User: The target is an HxlR family transcriptional regulator from Streptomyces.

Target sequence: MTRSRAQDPNVCGVTAAIAVIDGKWKTSLLWLLESGPLRPGELRRRLPGLSEKVLTQTLREMTDDGLVHREVHDVLPPKTVYSLTGFGRDLAAALDPVAEWGHRRLELLREREAAS

Starting binder sequence: MERERAEFLRLIREYVRKLREEGEIDPELRERALRAFRRFLRAAIRLYEEYARRMEEEGNPSEEVRRKYEEYKRLYEFYKDDPYAFSDLVMFYQ

This is the structural model for those sequences.
Amino acid sequence: MTRSRAQDPNVCGVTAAIAVIDGKWKTSLLWLLESGPLRPGELRRRLPGLSEKVLTQTLREMTDDGLVHREVHDVLPPKTVYSLTGFGRDLAAALDPVAEWGHRRLELLREREAAS
Amino acid sequence: MERERAEFLRLIREYVRKLREEGEIDPELRERALRAFRRFLRAAIRLYEEYARRMEEEGNPSEEVRRKYEEYKRLYEFYKDDPYAFSDLVMFYQ
């Protein structure tokens, strides 16, 4: 459960959405998984700096929040894949305009840095 | 094969337990678990190679046995050198 989700019954929806993507890696994982199911090793390979410890904790939090689904394949070798739930895909799509705004913000900061 | 599998399971479960409960990456235990997994794969390769050989000698070759042999060989190569591949097993045993 996220820190703010159950605490304030009148919290605005934007605040509730931000609470479930809180942390360094959750938005990156959300968008990476949009392309389809991935194994933990594939996630780490594509996200340099993501340790086994942080990946474990982050995926557990995202699963608990209903954003990702953990699928276990009882084969040899055993494997686990992670994919977005429908709710996770809805959140990823809802974040597209936020990402667009963020890109414009970053451009403004780069222009400010170049002018100094 | 069964003995090697059991040793791997013991080591990987302890590594995952320490990771989850203590928040600690134990590199020595991780390496031991990886080595045990490689030993398991080698044992499986030897078993299926022997099976394939015997069945061919008896005039009853099996495509399934040969496919399993090839599969274990490919898995061994995959886990041999890829530093990220073992994370799949770590997350499986969570």

Nothing here is measured in a lab, so every structure and outcome is a computed prediction.

The first mutant is F78→E/M91→F/F92→Y. The binder's F78 grazes target R39, M91 nestles among target P40, T56, L59 and Y82, and F92 lies against target V72, P78 and K79. Does this push affinity up or down?

Reply: Up, by prediction, so this becomes the running best. F91 contacts target P40, L55, T56 and Y82, keeping a backbone hydrogen bond to R70. Y92 keeps the old ring's neighbors, and E78 makes no lasting contact. An aromatic ring may fill the largely nonpolar pocket around 91 better, though the mutations aren't tested separately.

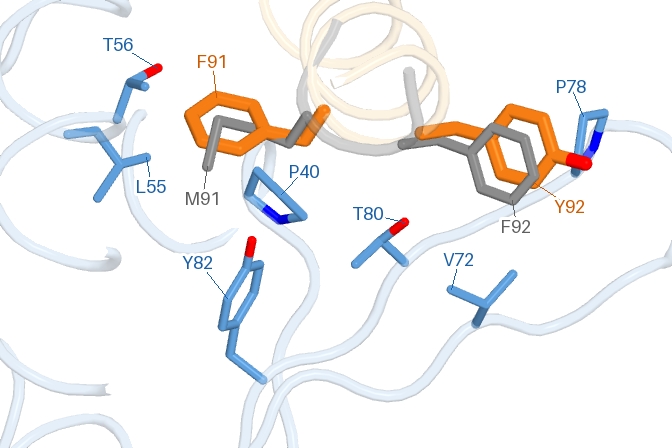
M91→F and F92→Y near target P40, L55, V72 and Y82, with old side chains gray, new ones orange and target residues blue. In every panel, a dashed line is a polar contact in that particular model; some don't hold up in repeat predictions, and the text doesn't count them.

User: Is L19→K/G23→W/F91→H an upgrade over the running best? L19 touches target E52 and K53, G23's backbone hydrogen-bonds to K53, and F91 occupies that pocket.

Reply: No, it's a large predicted downgrade, with no reliable placement of the binder. Lysine could repel target K53, tryptophan could crowd the loop, and histidine makes the pocket residue more polar. Any of these might contribute.

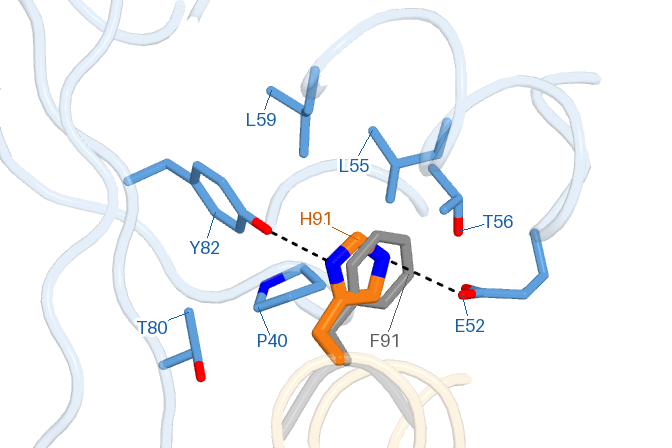
F91→H among target P40, L55, T56 and Y82.

User: With Y84→F/S87→E, would binding suffer? Y84 rests against target G41, R44 and R45, while S87 hydrogen-bonds to R44 and E52.

Reply: Yes, binding is predicted to suffer. F84 keeps the same neighbors. E87 forms a salt bridge with target R44 but also sits near the negative E52. A small hydroxyl probably suits this spot between opposite charges better, although losing the tyrosine's hydroxyl could matter too.

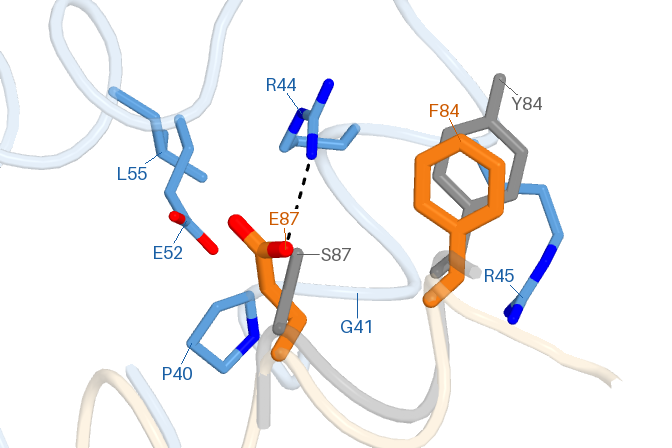
Y84→F and S87→E beside target G41, R44, R45 and E52.

User: Y93 only brushes target P78. Which way does Y93→W move affinity?

Reply: Down, in the prediction. W93 finds no lasting contact with the target, so the larger ring seems to add nothing useful. So small a change in contacts doesn't really explain the drop.

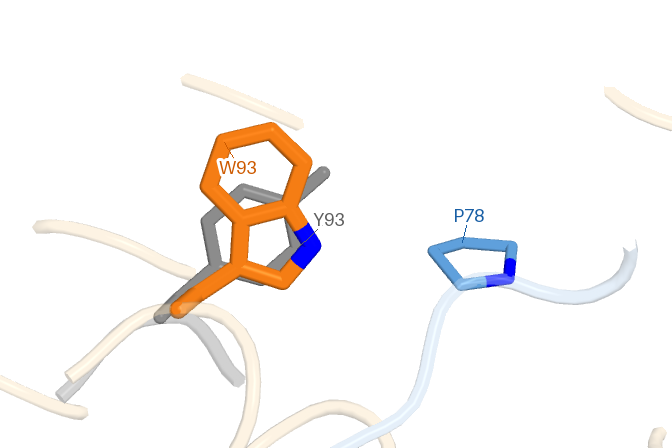
Y93→W near target P78.

User: L75 leans on target L76 and P77. Is L75→M an upgrade?

Reply: No, it's a predicted sideways move, and L75 stays. Methionine touches the same residues, suggesting that either nonpolar side chain can cover this part of the target's loop.

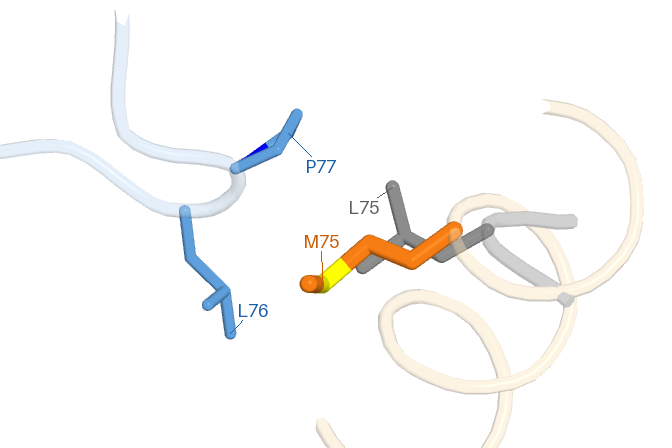
L75→M against target L76 and P77.

User: D88 forms a salt bridge with target R39 and a hydrogen bond to the backbone of G41. Would D88→K hurt binding?

Reply: Yes, it's predicted to hurt badly, and no convincing complex emerges. Lysine would put a positive charge beside target R39 and cannot accept a backbone hydrogen bond, so both of aspartate's roles are probably lost.

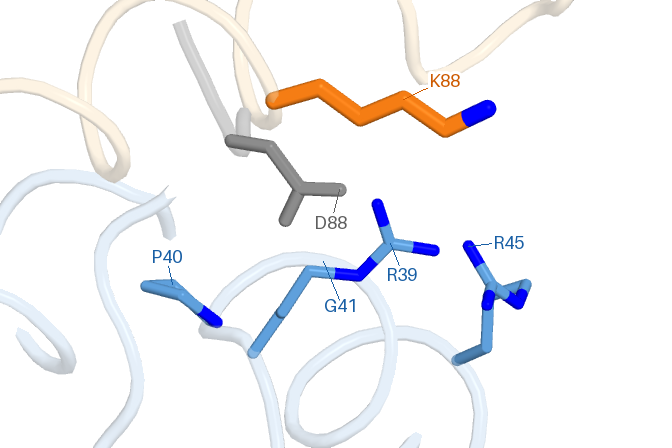
D88→K near target R39, G41 and R45.

User: F91 sits among target P40, L55, T56 and Y82. Does F91→T raise or lower affinity?

Reply: It lowers the predicted affinity. T91 keeps target P40 and the backbone bond to R70, and adds a hydrogen bond to T80, but no longer reaches L55, T56 or Y82. The new bond apparently can't make up for an underfilled pocket.

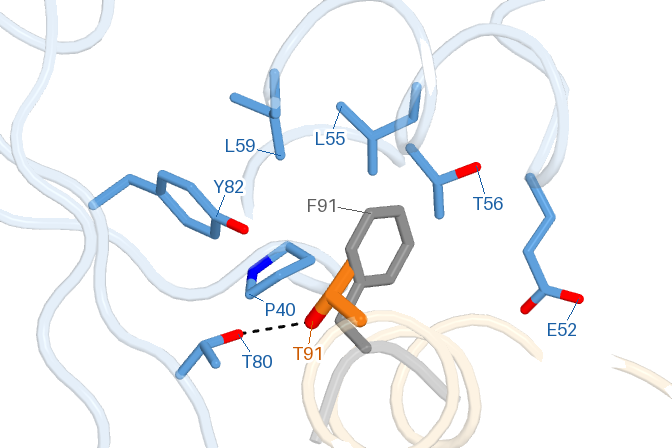
F91→T among target P40, L55, T56, T80 and Y82.

User: Does Y84→D/F91→M improve on the running best? It replaces the ring lying against target G41, R44 and R45, along with the ring in the pocket.

Reply: No, it's a steep downgrade in the prediction, leaving the binder's position uncertain. The starting design docks with M91, so suspicion falls more on D84, though it isn't tested alone. Those target arginines may need a broad ring to lie against more than a negative charge.

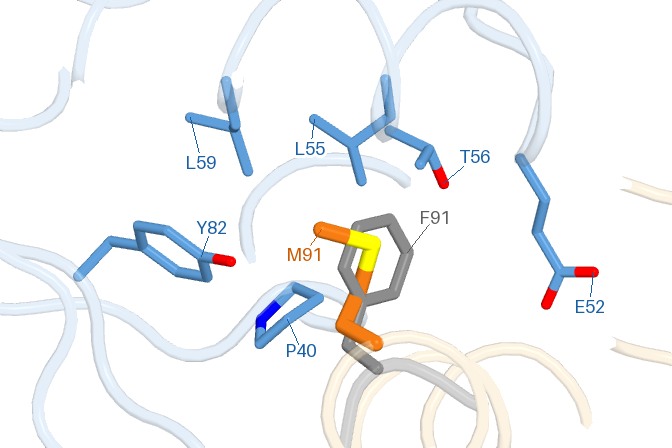
F91→M among target P40, L55, L59 and Y82.

User: I25, in a binder loop, touches target K53. Would binding suffer with I25→Q?

Reply: No, predicted binding actually improves, making this the running best. Q25 still touches target K53 and adds hydrogen bonds to the backbone of E52 and K53. Its amide offers polar partners that isoleucine lacks, which likely explains the gain.

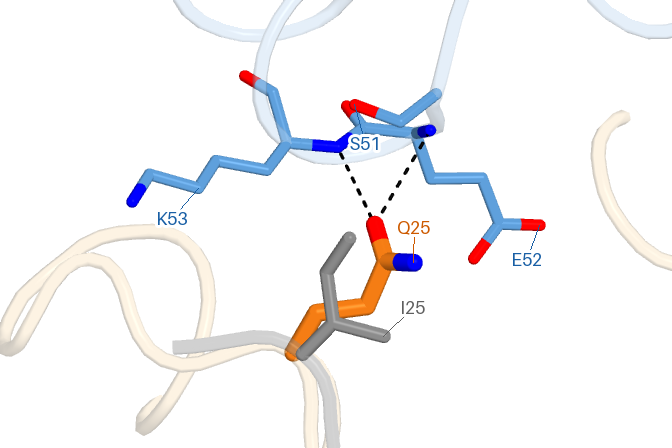
I25→Q beside target S51, E52 and K53.

User: What does L75→K/A85→T/F91→D do to affinity? L75 touches target L76 and P77, A85 grazes R45, and F91 fills the pocket, now reaching L59 too.

Reply: Predicted affinity falls. K75 keeps its neighbors and adds a salt bridge with target D74, while T85 still only grazes R45. D91 pairs with target R70 and hydrogen-bonds to T80 and Y82, but leaves L55, T56 and L59. As with threonine, polar bonds may be a poor trade for filling the pocket, although the other mutations cloud the comparison.

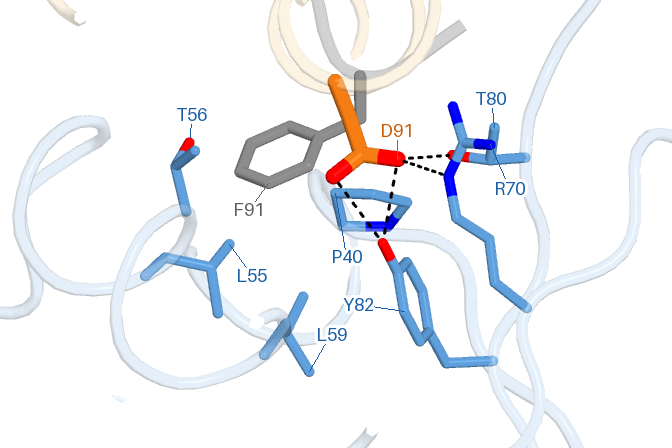
F91→D among target P40, L55, R70, T80 and Y82.

User: Is R20→E/P27→E an upgrade? R20 just reaches target R60, and P27 has no regular partner on the target.

Reply: Yes, it's a predicted upgrade and the new running best. E20 forms a salt bridge with target R60, while E27 stays out of contact. Replacing a like charge with an opposite one is the plausible cause, but an indirect effect of E27 can't be excluded.

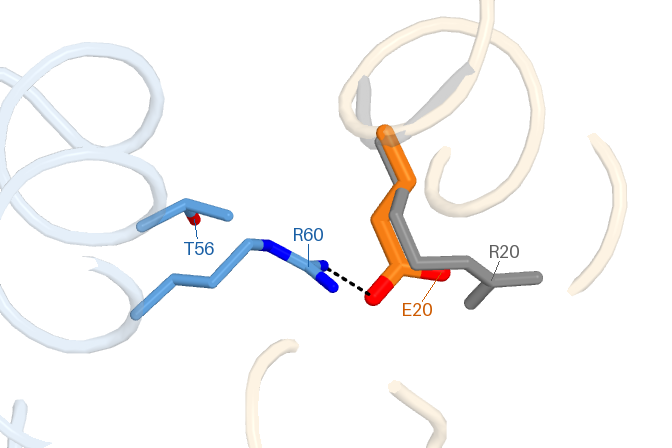
R20→E near target T56 and R60.

User: Would R30→L/D88→H/Q94→R weaken binding? R30 forms a salt bridge with target E52 while lying near R44, D88 holds R39 and G41, and Q94 hydrogen-bonds to T56 and, through its backbone, R70.

Reply: Yes, severely by prediction, with no dependable binding arrangement. The mutant removes the charges that pair with target E52 and R39. Losing D88 fits the earlier lysine result, but the blame can't be divided among the mutations.

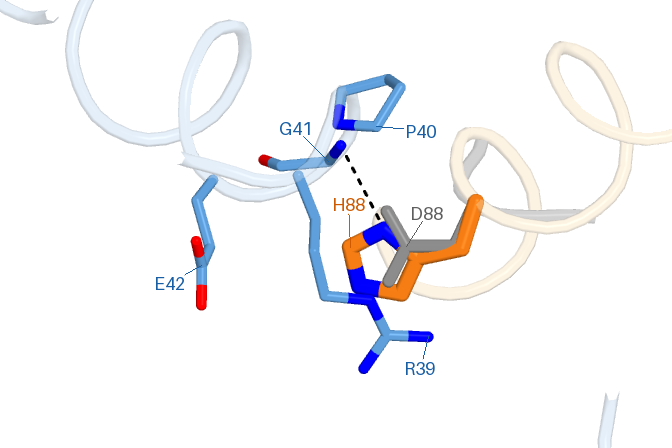
D88→H near target R39, P40, G41 and E42.

User: E78 has no persistent contact with the target. Does E78→L send affinity up or down?

Reply: Neither direction, the prediction suggests, so E78 stays. Leucine makes no lasting contact either, which is probably why swapping a charge for a nonpolar group matters so little.

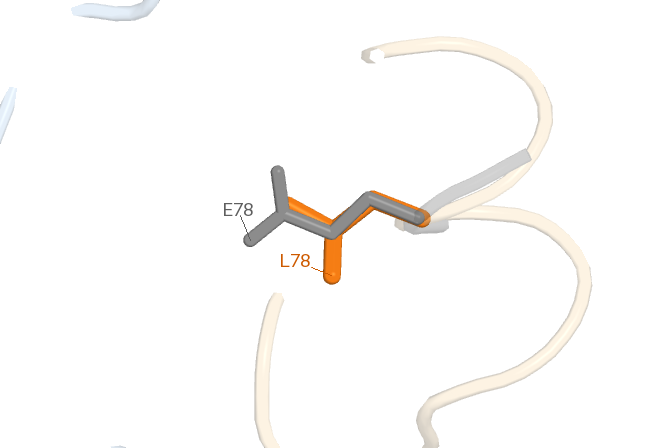
E78→L, with no target residue close enough to draw.

User: Is F37→Y/R38→M/G59→N a step up? None of these binder residues keeps in touch with the target in the running best.

Reply: No, predicted binding is about level, so the mutations aren't kept. The replacements also stay clear of the interface, and the binder seems to tolerate them.

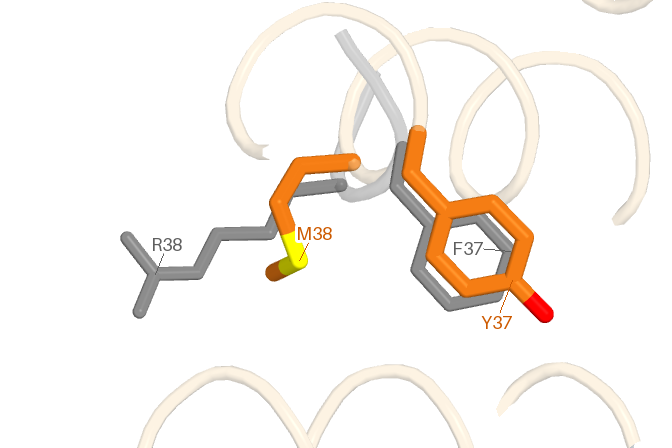
F37→Y and R38→M, with no target residue near enough to show.

User: Would binding suffer with Q25→D/Y79→F/S87→L? Q25 bonds to the backbone of target E52 and K53, Y79 skims P77, and S87 hydrogen-bonds to R44 and E52.

Reply: Yes, the predicted loss is large. D25 gives up the backbone bonds and brings a negative charge near target E52. L87 touches target P40, G41, R44 and E52 but lacks serine's hydrogen bonds, while F79 settles against P77. The lost polar interactions around E52 are the likeliest cause.

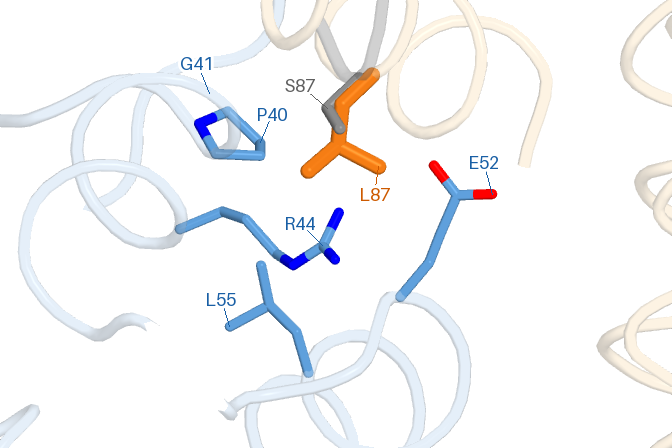
S87→L among target P40, G41, R44 and E52.

User: How does L19→F/L89→V/Y92→E shift affinity? L19 touches target E52 and K53, and L89 touches P78. Y92 lies along target V72, P78 and K79 and now hydrogen-bonds to D74.

Reply: Sharply down, as modelled. F19 trades target E52 for T56, and V89 keeps P78. E92 hydrogen-bonds to target K79 and T80 but loses V72 and D74. Elsewhere, the binder's Y72 and L75 let go of target L76, and Q25 loses its bond to E52. Removing the ring at 92 may loosen the hold on the target's strands and loop, though F19 could also do harm.

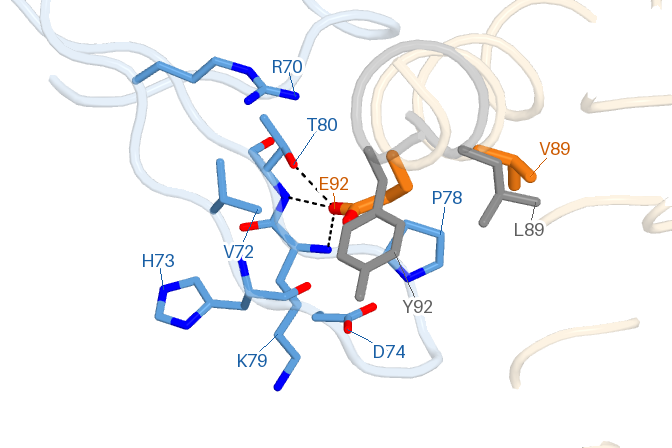
Y92→E and L89→V near target V72, D74, P78, K79 and T80.

User: The binder's Y72 rests on target L76, and F86 lightly touches E52. Is Y72→V/F86→Y an upgrade?

Reply: No, it's a predicted downgrade. V72 hardly reaches target L76, Y86 remains marginal to E52, and the binder's L19 loses contact with E52. Valine is probably too short to cover the leucine, but the added hydroxyl at 86 may contribute.

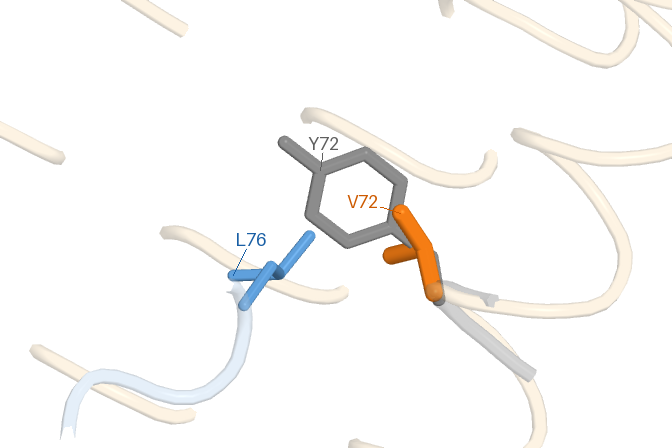
Y72→V beside target L76.

User: Would E24→I/R42→E cost any binding? Neither binder residue has a stable contact with the target.

Reply: No, predicted binding holds steady, and the running best is unchanged. Neither replacement engages the target, which probably explains the tolerance. The binder's S87 slips away from target P40 at no evident cost.

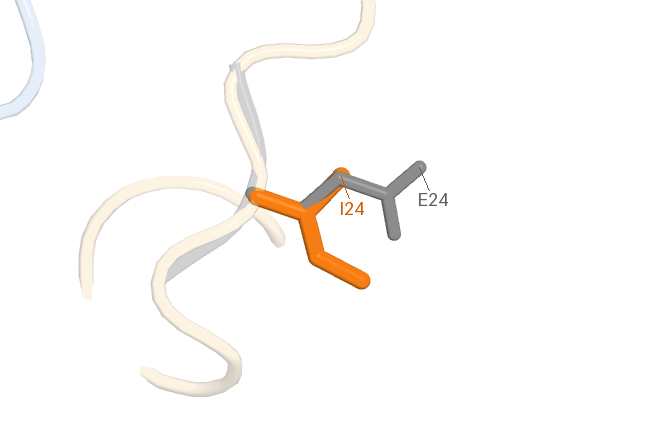
E24→I, with no target residue within drawing range.

User: G23's backbone hydrogen-bonds to target K53, and Y72 covers target L76. Does G23→D/Y72→K move affinity up or down?

Reply: Down, according to the prediction. D23 loses that bond and only brushes target K53 and Q57, while K72 makes scant contact with L76. Glycine may allow a loop shape that other residues resist, and lysine probably covers leucine less well than a ring does. Either could account for the loss.

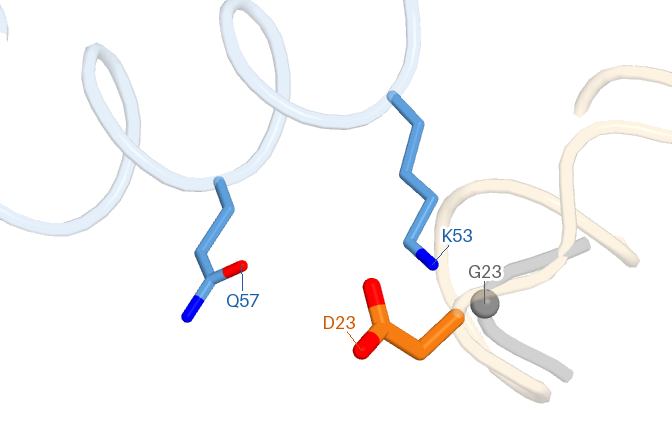
G23→D near target K53 and Q57.

User: Which design comes out best overall?

Reply: The one carrying R20→E/I25→Q/P27→E/F78→E/M91→F/F92→Y. It is predicted to bind far better than the starting design, with a confidently modelled interface.

Final binder sequence: MERERAEFLRLIREYVRKLEEEGEQDEELRERALRAFRRFLRAAIRLYEEYARRMEEEGNPSEEVRRKYEEYKRLYEEYKDDPYAFSDLVFYYQ

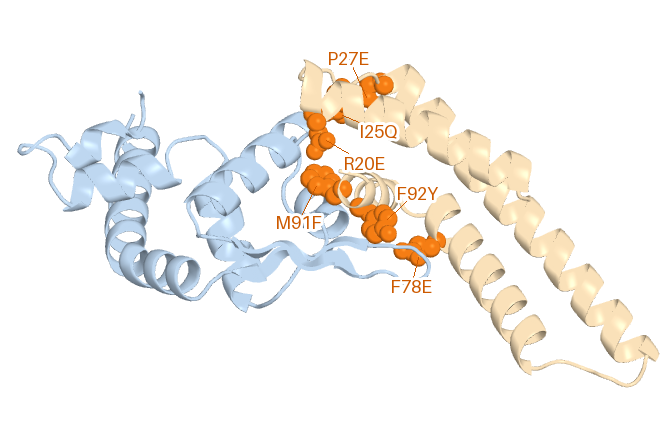
The whole final complex, with the target pale blue, the binder pale orange and side chains that differ from the start as orange spheres.

User: What does this target want from a binder?

Reply: The predictions put the binder's fourth helix at the center. They favor a large nonpolar side chain, F91, in the pocket of target P40, L55, T56, L59 and Y82, and a negative D88 against target R39 and G41. They also favor a neutral amide, Q25, bonding to the backbone of target E52 and K53.

Other preferences rest on combined mutations and are less certain. These include a small hydroxyl at 87 between target R44 and E52, an acid at 20 facing target R60, and glycine at 23. Rings look useful at 84 against target R44 and R45, at 92 along target V72, P78 and K79, and at 72 over target L76.

The predictions argue against small or polar residues at 91, a positive charge at 88, tryptophan at 93 and, more tentatively, acids close to target E52. Extra hydrogen bonds or salt bridges don't appear to repay the loss of a well-seated ring.